Biochemist: This site on an EF-hand domain-containing protein from Anolis mixes phenylalanines, leucines and valines with glutamates and lysines. How does a nanobody cover the greasy surface without stranding those charges?

The target is MTKTKMETVADNIIDMFHNYSGQSKDSEKDTLDPVEFKKMIEVELPHFVKQVRDPKALENFFAKVDGNKNKHINFEEFMKLFGEFVVLSHEKFHHQEGGPHDHPHHH

The starting nanobody is QVQLQESGGGLVQPGGSLRLSCAASGTTDKDGIMGWYRQAPGKERELVASILYNIFAVYAESVEGRFTISRDNVKNTLYLQMNSLKPEDTAMYYCRDVSSGSWGQGTQVTVSS

A model of the two together, with the target as the first chain:
Amino acid sequence: MTKTKMETVADNIIDMFHNYSGQSKDSEKDTLDPVEFKKMIEVELPHFVKQVRDPKALENFFAKVDGNKNKHINFEEFMKLFGEFVVLSHEKFHHQEGGPHDHPHHH
Amino acid sequence: QVQLQESGGGLVQPGGSLRLSCAASGTTDKDGIMGWYRQAPGKERELVASILYNIFAVYAESVEGRFTISRDNVKNTLYLQMNSLKPEDTAMYYCRDVSSGSWGQGTQVTVSS
Repeated sequence: MTKTKMETVADNIIDMFHNYSGQSKDSEKDTLDPVEFKKMIEVELPHFVKQVRDPKALENFFAKVDGNKNKHINFEEFMKLFGEFVVLSHEKFHHQEGGPHDHPHHH
Repeated sequence: QVQLQESGGGLVQPGGSLRLSCAASGTTDKDGIMGWYRQAPGKERELVASILYNIFAVYAESVEGRFTISRDNVKNTLYLQMNSLKPEDTAMYYCRDVSSGSWGQGTQVTVSS
């Protein structure tokens, strides 16, 4: 049976997480440490990273994940984070100026 | 329930600046998305800016480089710094908490000589 587009999307998300998890010496298997997390965000979400107007705010964001707290991100936490980026993109998609948008609350 | 109250609107000359504030009360998701939207008379409401994690922002093309969105999770307040204001920025500006779907009542910004 051929996978659907949605099933392929799910596989790709899982593969992206695993491509970065467990690469550093301090990383636990199947989690992202702060170094792996930073690398993933910079490589896989470059449009969001490049659009941050204050480089210090970006470094503070990464430092919040890094540092003495030593927080590791499991897959569930990653999915919450990724979901928020998708929602942010969707807000721009539906509310872009320059033309009519077919939104239910316009009716 | 999230309640949002905008402030900081007013009348300003072209080229001027204003800073809008949106105080949030109730249960908010500090890691969620908040945004500023605007609606001019006779036009559809449009996104001005949205922000995730106090850092990852998207902007309408018409305000890029002139407006800056920010969020203070300690004060539970969303900001919009508006610089180099133009007459076409005249609108009612609304704060939105995307996670709850809540809207503020709006604050009027009028850019006129």

Structural biologist: The structures and binding outcomes here are all predictions from modelled interfaces, not measurements. Numbering runs sequentially along each chain, without an antibody scheme. Initially, the binder's CDR2 lies against target Phe48, Phe61, Phe85 and Leu88, while its framework Tyr37 and CDR3 Arg96 engage target Glu91.

Biochemist: Is the interaction likely to be reinforced by Ile33→Leu/Tyr59→Phe?

Structural biologist: No, it is likely left as is. In CDR1, leucine covers target Val87 and Leu88 just as isoleucine does. In CDR2, Tyr59 only grazes target Lys92, whereas phenylalanine meets Gln51 and hydrogen-bonds to Lys92 through the backbone. Other contacts come and go, and the starting sequence remains the working design.

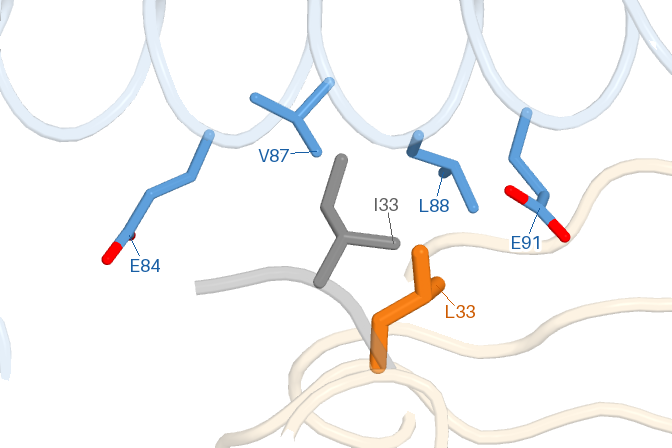
Ile33→Leu beside target Glu84, Val87, Leu88 and Glu91, with the old side chain gray, the new one orange and target residues blue. Throughout, dashed lines are the polar contacts of just the one model drawn; the description keeps to bonds found in a majority of the models.

Biochemist: Is complex formation favoured or disfavoured by Ile51→Val/Tyr59→Phe?

Structural biologist: Neither, by prediction, although the pose shifts. These CDR2 positions only brush target Leu88 and Lys92, respectively, before and after. Removing a methyl and a hydroxyl probably costs little where so little touches. The working design stands.

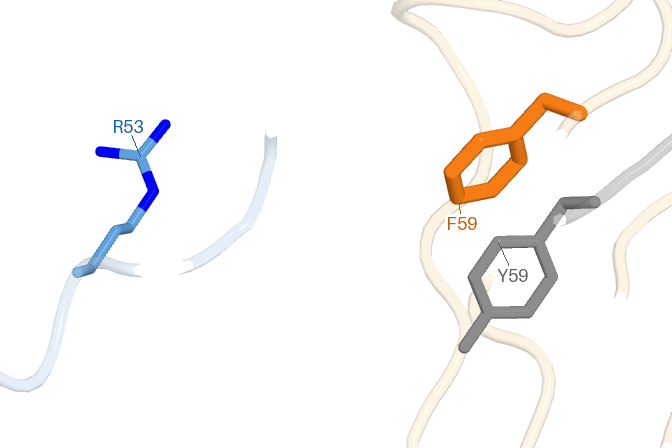
Tyr59→Phe with target Arg53.

Biochemist: Is Ser50→Met/Leu52→Trp bad news for binding?

Structural biologist: No, good news: predicted binding rises, and this becomes the working design. Both sit in CDR2. Serine hardly reaches the target, but methionine lies against its Leu88, Glu91 and Lys92. Tryptophan keeps leucine's contacts with target Glu84, Phe85 and Leu88, adds Leu81, and hydrogen-bonds to Glu84. An indole offers both a broad nonpolar face and an NH donor, which plausibly suits this mixed surface, but neither mutation can take the credit alone.

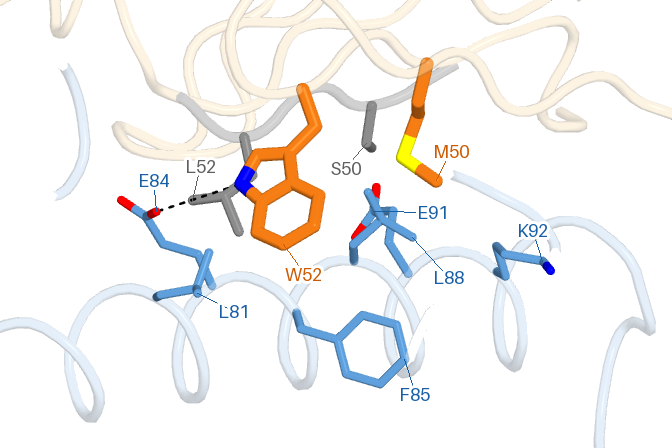
Ser50→Met/Leu52→Trp with target Leu81, Glu84, Phe85, Leu88, Glu91 and Lys92.

Biochemist: Is the Ile55→Val variant worse at binding than the working design?

Structural biologist: Yes, it is predicted to be worse, so isoleucine stays. This CDR2 residue rests on target Phe61. Valine touches both that ring and target Ala57, but the backbone hydrogen bond from binder residue 57 to target Gln51 disappears. Perhaps the shorter side chain makes the loop settle differently.

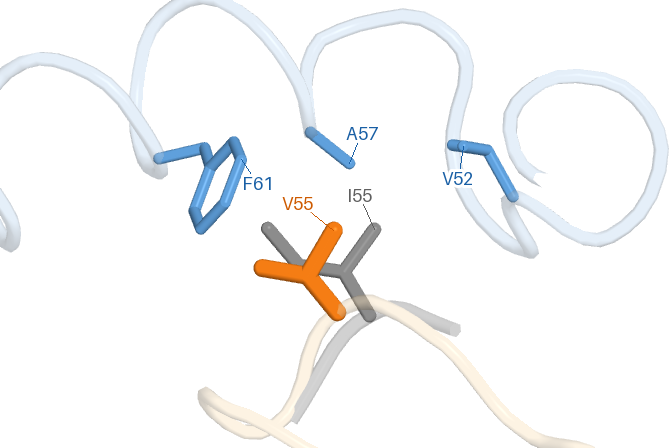
Ile55→Val with target Val52, Ala57 and Phe61.

Biochemist: Would Val58→Ile reinforce the interaction?

Structural biologist: It likely leaves it unchanged. This CDR2 side chain keeps target Phe48 and trades Lys92 for Leu88. An extra methyl seems to fit without adding anything, so valine is retained.

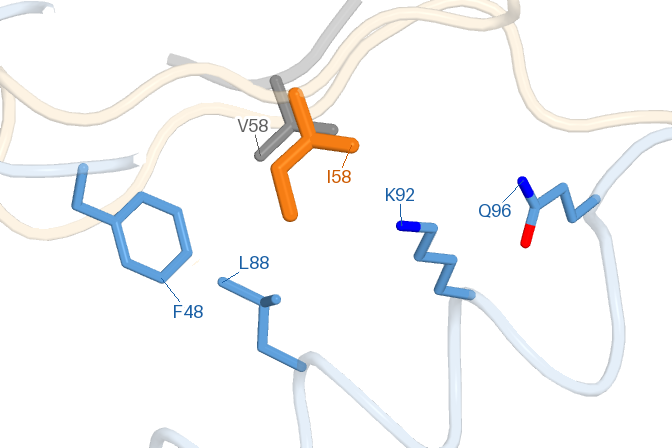
Val58→Ile with target Phe48, Leu88, Lys92 and Gln96.

Biochemist: Does Asp29→Glu favour or disfavour the complex?

Structural biologist: Formation is predicted to be unaffected. In CDR1, aspartate sits near the like charge of target Glu84, while glutamate has no stable partner. Any repulsion relieved is apparently minor, and Asp29 stays.

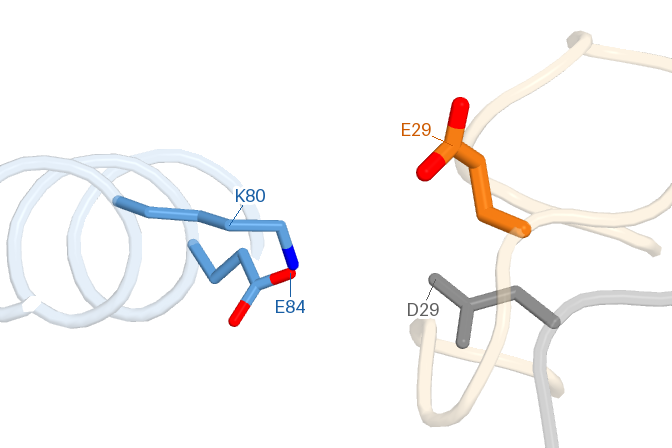
Asp29→Glu with target Lys80 and Glu84.

Biochemist: Does Ile33→Tyr/Trp52→Tyr spell trouble for binding?

Structural biologist: Yes, predicted binding suffers badly, and the variant is dropped. In the working design, Ile33 covers target Val87 and Leu88, and Trp52 spans Leu81 to Leu88 while bonding to Glu84. With two tyrosines, no reliable bound arrangement emerges, so there are no new contacts to interpret. Crowding at 33 or lost coverage at 52 could be responsible.

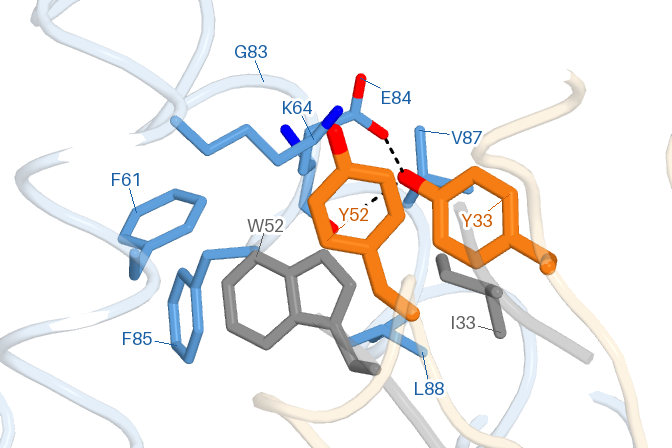
Ile33→Tyr/Trp52→Tyr with target residues including Glu84, Phe85, Val87 and Leu88.

Biochemist: Is the binder's Ala57→Tyr variant worse than the working design?

Structural biologist: No, it is predicted to bind better, and it is carried forward. Either residue at this CDR2 position makes a backbone hydrogen bond to target Gln51, and the only other change is that binder Leu47 loses target Lys92. The contacts don't explain the gain.

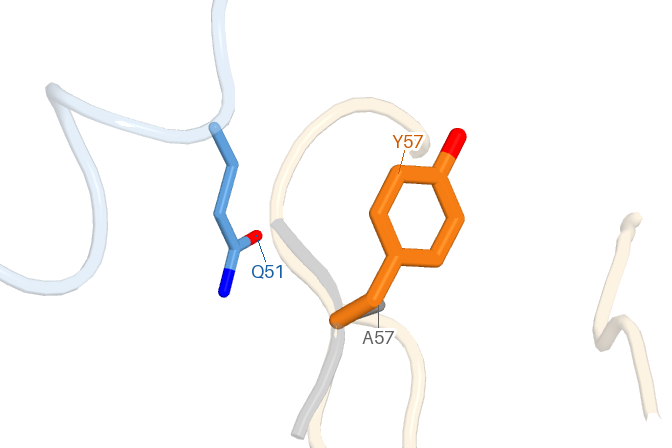
Ala57→Tyr with target Gln51.

Biochemist: Is the interaction likely to be strengthened by Phe56→Leu/Val58→Met?

Structural biologist: No, likely much weakened, so neither is kept. In CDR2, Phe56 nestles among target Phe48, Val52 and Phe61; leucine loses Phe61 and picks up Gln51. Methionine at 58 keeps target Lys92 but exchanges Phe48 for Gln51 and Leu88. Poorer packing against the target's aromatic rings may be the cost, though the two effects can't be separated.

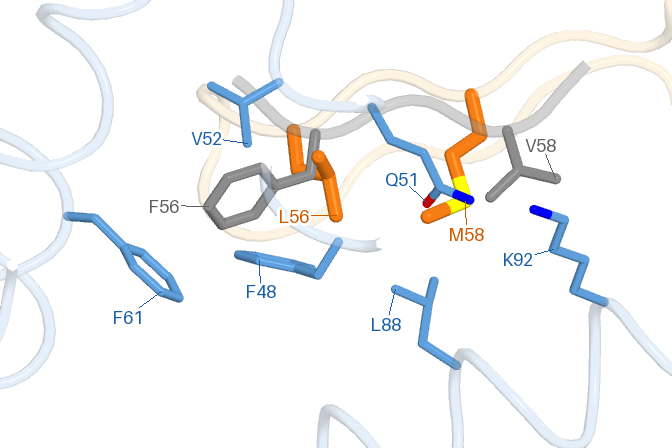
Phe56→Leu/Val58→Met with target Phe48, Gln51, Val52, Phe61, Leu88 and Lys92.

Biochemist: Is complex formation helped or hindered by Tyr53→Leu?

Structural biologist: Strongly hindered, in the prediction, so tyrosine stays. From CDR2 it touches target Phe61, Lys64, Val65 and Leu81 and hydrogen-bonds to Glu84. Leucine keeps only Phe61 and Lys64, and binder Trp52 also loses its bond to Glu84. A purely nonpolar side chain apparently serves poorly beside that carboxylate.

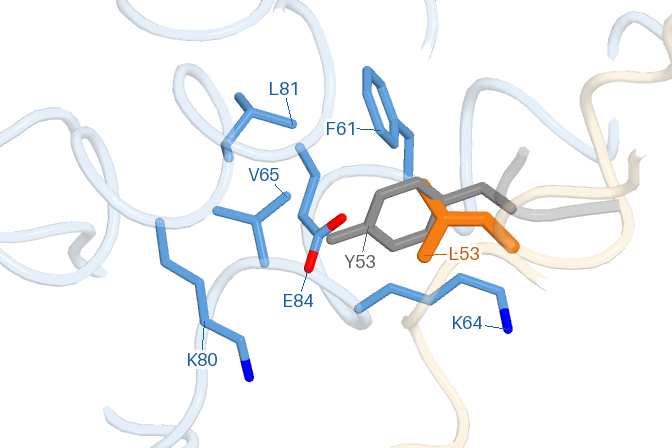
Tyr53→Leu with target Phe61, Lys64, Val65, Lys80, Leu81 and Glu84.

Biochemist: Is Ser99→Lys bad news?

Structural biologist: No, binding is expected to rise, and Lys99 joins the working design. Neither residue at this CDR3 position holds a lasting target contact. Elsewhere, binder Trp52, Tyr57 and Arg96 gain packing on target Phe48, Gln51 and Glu91, respectively, while binder Asp29 loses a salt bridge to target Lys80. The benefit looks indirect, possibly a longer-range attraction to the target's glutamates.

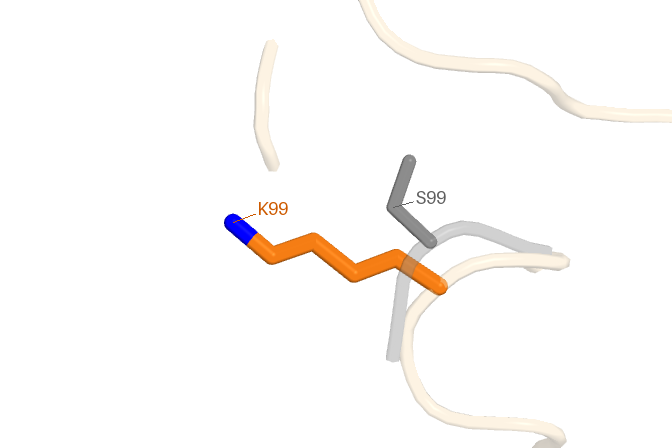
Ser99→Lys, with no target residue near enough to be drawn.

Biochemist: Does the Val58→Trp variant bind worse than the working design?

Structural biologist: Yes, far worse by prediction, and it is set aside. Valine fits between target Phe48 and Lys92, whereas tryptophan leaves Phe48 and lies against Lys92 and Gln96. Binder Phe56 loses target Val52, and binder Arg38 loses its salt bridge to target Glu97. Since isoleucine is tolerated here, the indole is probably too bulky.

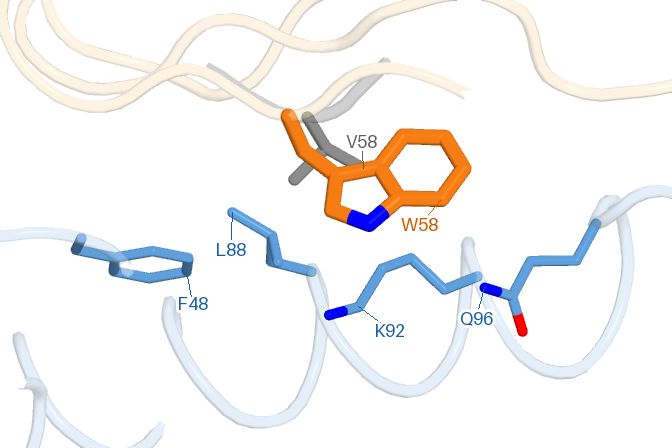
Val58→Trp with target Phe48, Leu88, Lys92 and Gln96.

Biochemist: Is Met50→Phe likely to reinforce the interaction?

Structural biologist: No, it likely undermines it severely, so methionine remains. Both touch target Leu88, Glu91 and Lys92, but with phenylalanine, binder Ile33, Trp52 and Tyr57 lose target Val87, Phe48 and Gln51, respectively. I infer that a rigid ring displaces neighbours that a flexible chain accommodates.

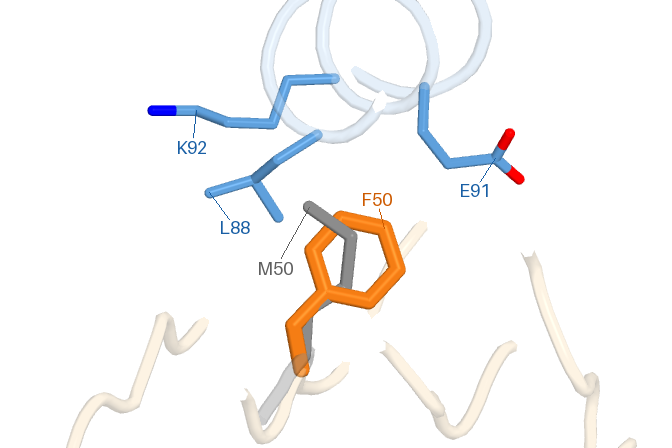
Met50→Phe with target Leu88, Glu91 and Lys92.

Biochemist: Is the complex favoured or disfavoured by Tyr57→Ile?

Structural biologist: Heavily disfavoured in the model, so Tyr57 is retained. The backbone bond to target Gln51 survives, but the packing that tyrosine now makes against it goes, as does binder Tyr53's contact with target Leu81. Isoleucine's branch next to the backbone may also suit this loop poorly, though that is conjecture.

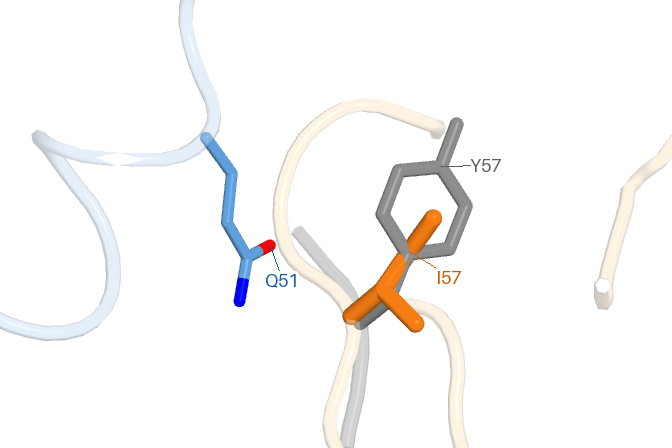
Tyr57→Ile with target Gln51.

Biochemist: Does Tyr53→Gln hurt binding?

Structural biologist: Yes, predicted binding falls, though less steeply than with leucine, and the working design holds. Glutamine preserves the hydrogen bond to target Glu84 and the contact with Phe61, but loses Lys64, Val65 and Leu81. This suggests that a donor does part of tyrosine's job and the ring does the rest.

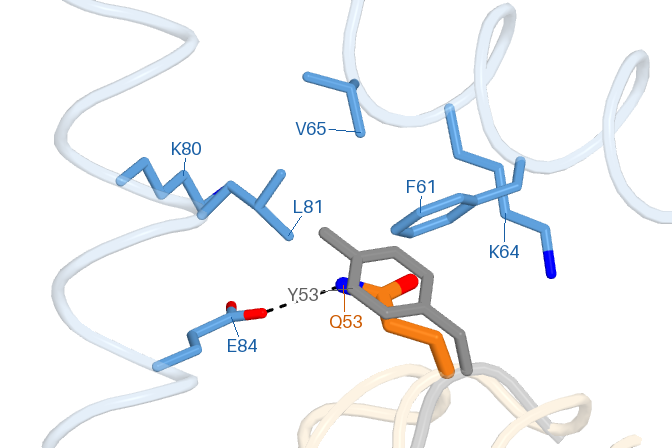
Tyr53→Gln with target Phe61, Lys64, Val65, Lys80, Leu81 and Glu84.

Biochemist: Is the Tyr53→Ile variant a poorer binder than the working design?

Structural biologist: Yes, it is computed to be far poorer, and it is discarded. Of tyrosine's partners, only target Phe61 remains. Binder Trp52 gains that ring too, but loses target Leu88 and its bond to Glu84. As with leucine, both hydrogen bonds to the carboxylate vanish, which supports the value of a donor here.

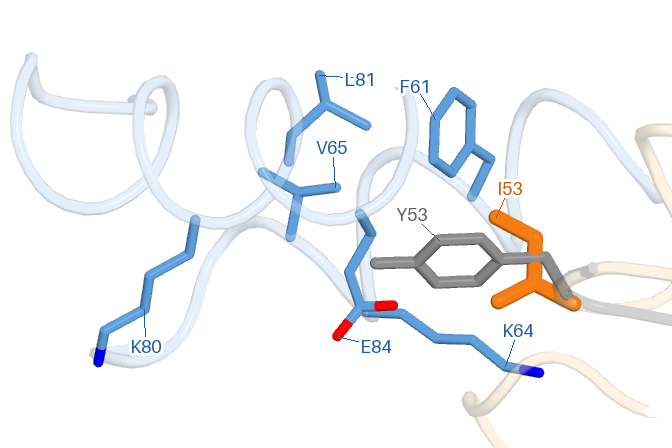
Tyr53→Ile with target Phe61, Lys64, Val65, Lys80, Leu81 and Glu84.

Biochemist: Might Trp52→Phe/Tyr53→Thr reinforce the interaction?

Structural biologist: No, it is likely to weaken greatly, and both original rings stay. Phenylalanine keeps target Glu84 and Phe85 but gives up Phe48, Leu81 and Leu88, while threonine touches only Phe61. Neither hydrogen-bonds to Glu84: one has no side-chain donor, and the other is presumably too short. How the loss divides between them is unknown.

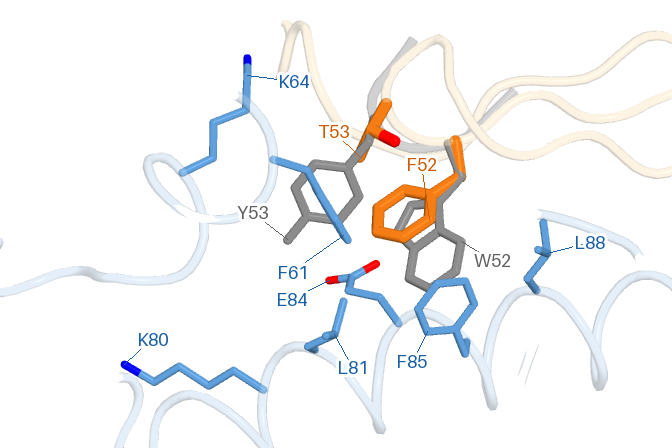
Trp52→Phe/Tyr53→Thr with target residues including Phe61, Leu81, Glu84, Phe85 and Leu88.

Biochemist: Is complex formation favoured or disfavoured by Ile55→Phe/Phe56→Ser?

Structural biologist: Strongly disfavoured, by prediction, so the working design is unchanged. Phenylalanine at 55 adds target Val52 and Leu58 to isoleucine's contacts with Ala57 and Phe61. Serine at 56 keeps only target Phe48, losing Val52 and Phe61. A ring at 55 seemingly cannot replace one at 56, although either mutation could be harmful.

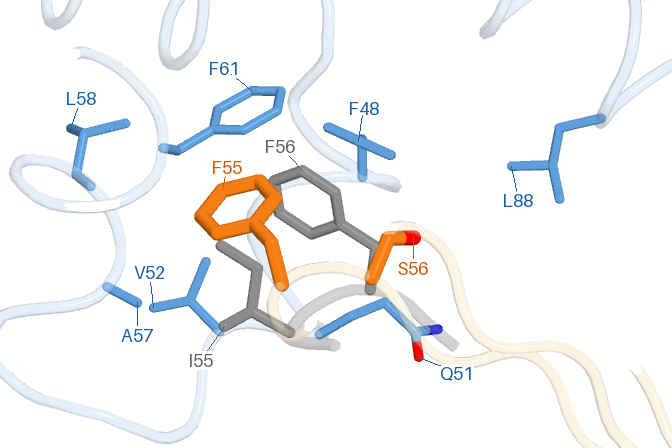
Ile55→Phe/Phe56→Ser with target residues including Phe48, Val52, Ala57, Leu58 and Phe61.

Biochemist: Which design comes out best overall?

Structural biologist: The one carrying Ser50→Met/Leu52→Trp/Ala57→Tyr/Ser99→Lys. It is predicted to bind far better than the start, with a confidently modelled interface.

Its sequence is QVQLQESGGGLVQPGGSLRLSCAASGTTDKDGIMGWYRQAPGKERELVAMIWYNIFYVYAESVEGRFTISRDNVKNTLYLQMNSLKPEDTAMYYCRDVKSGSWGQGTQVTVSS

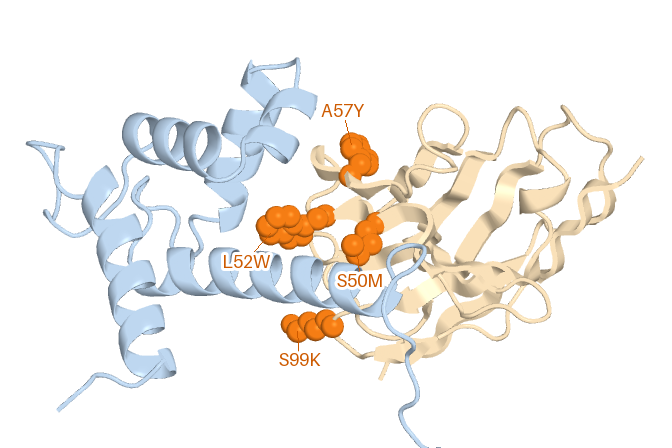
The whole final complex, with the target pale blue, the binder pale orange and the side chains that differ from the start as orange spheres.

Biochemist: So what does this target want from a binder?

Structural biologist: The predictions favour a CDR2 that covers the hydrophobic surface while satisfying target Glu84. Binder Trp52 and Tyr53 do both, each with an aromatic face and a hydrogen-bond donor. Around them, the preference is for flexible methionine at 50, isoleucine over valine at 55, and compact valine or isoleucine at 58. Phenylalanine at 56 and an aliphatic residue at 33 also look worth keeping, though that evidence comes from paired mutations. Tyr57 and Lys99 are favoured for less clear reasons. Binder Tyr37 and Arg96 pair with target Glu91, and Arg38 and Ser62 with target Glu97, but no variant tests those positions.

The predictions argue against aliphatic or short residues at 53, phenylalanine at 50, tryptophan at 58 and isoleucine at 57. Extra bulk appears to help only where it leaves the neighbouring packing and hydrogen bonds largely intact.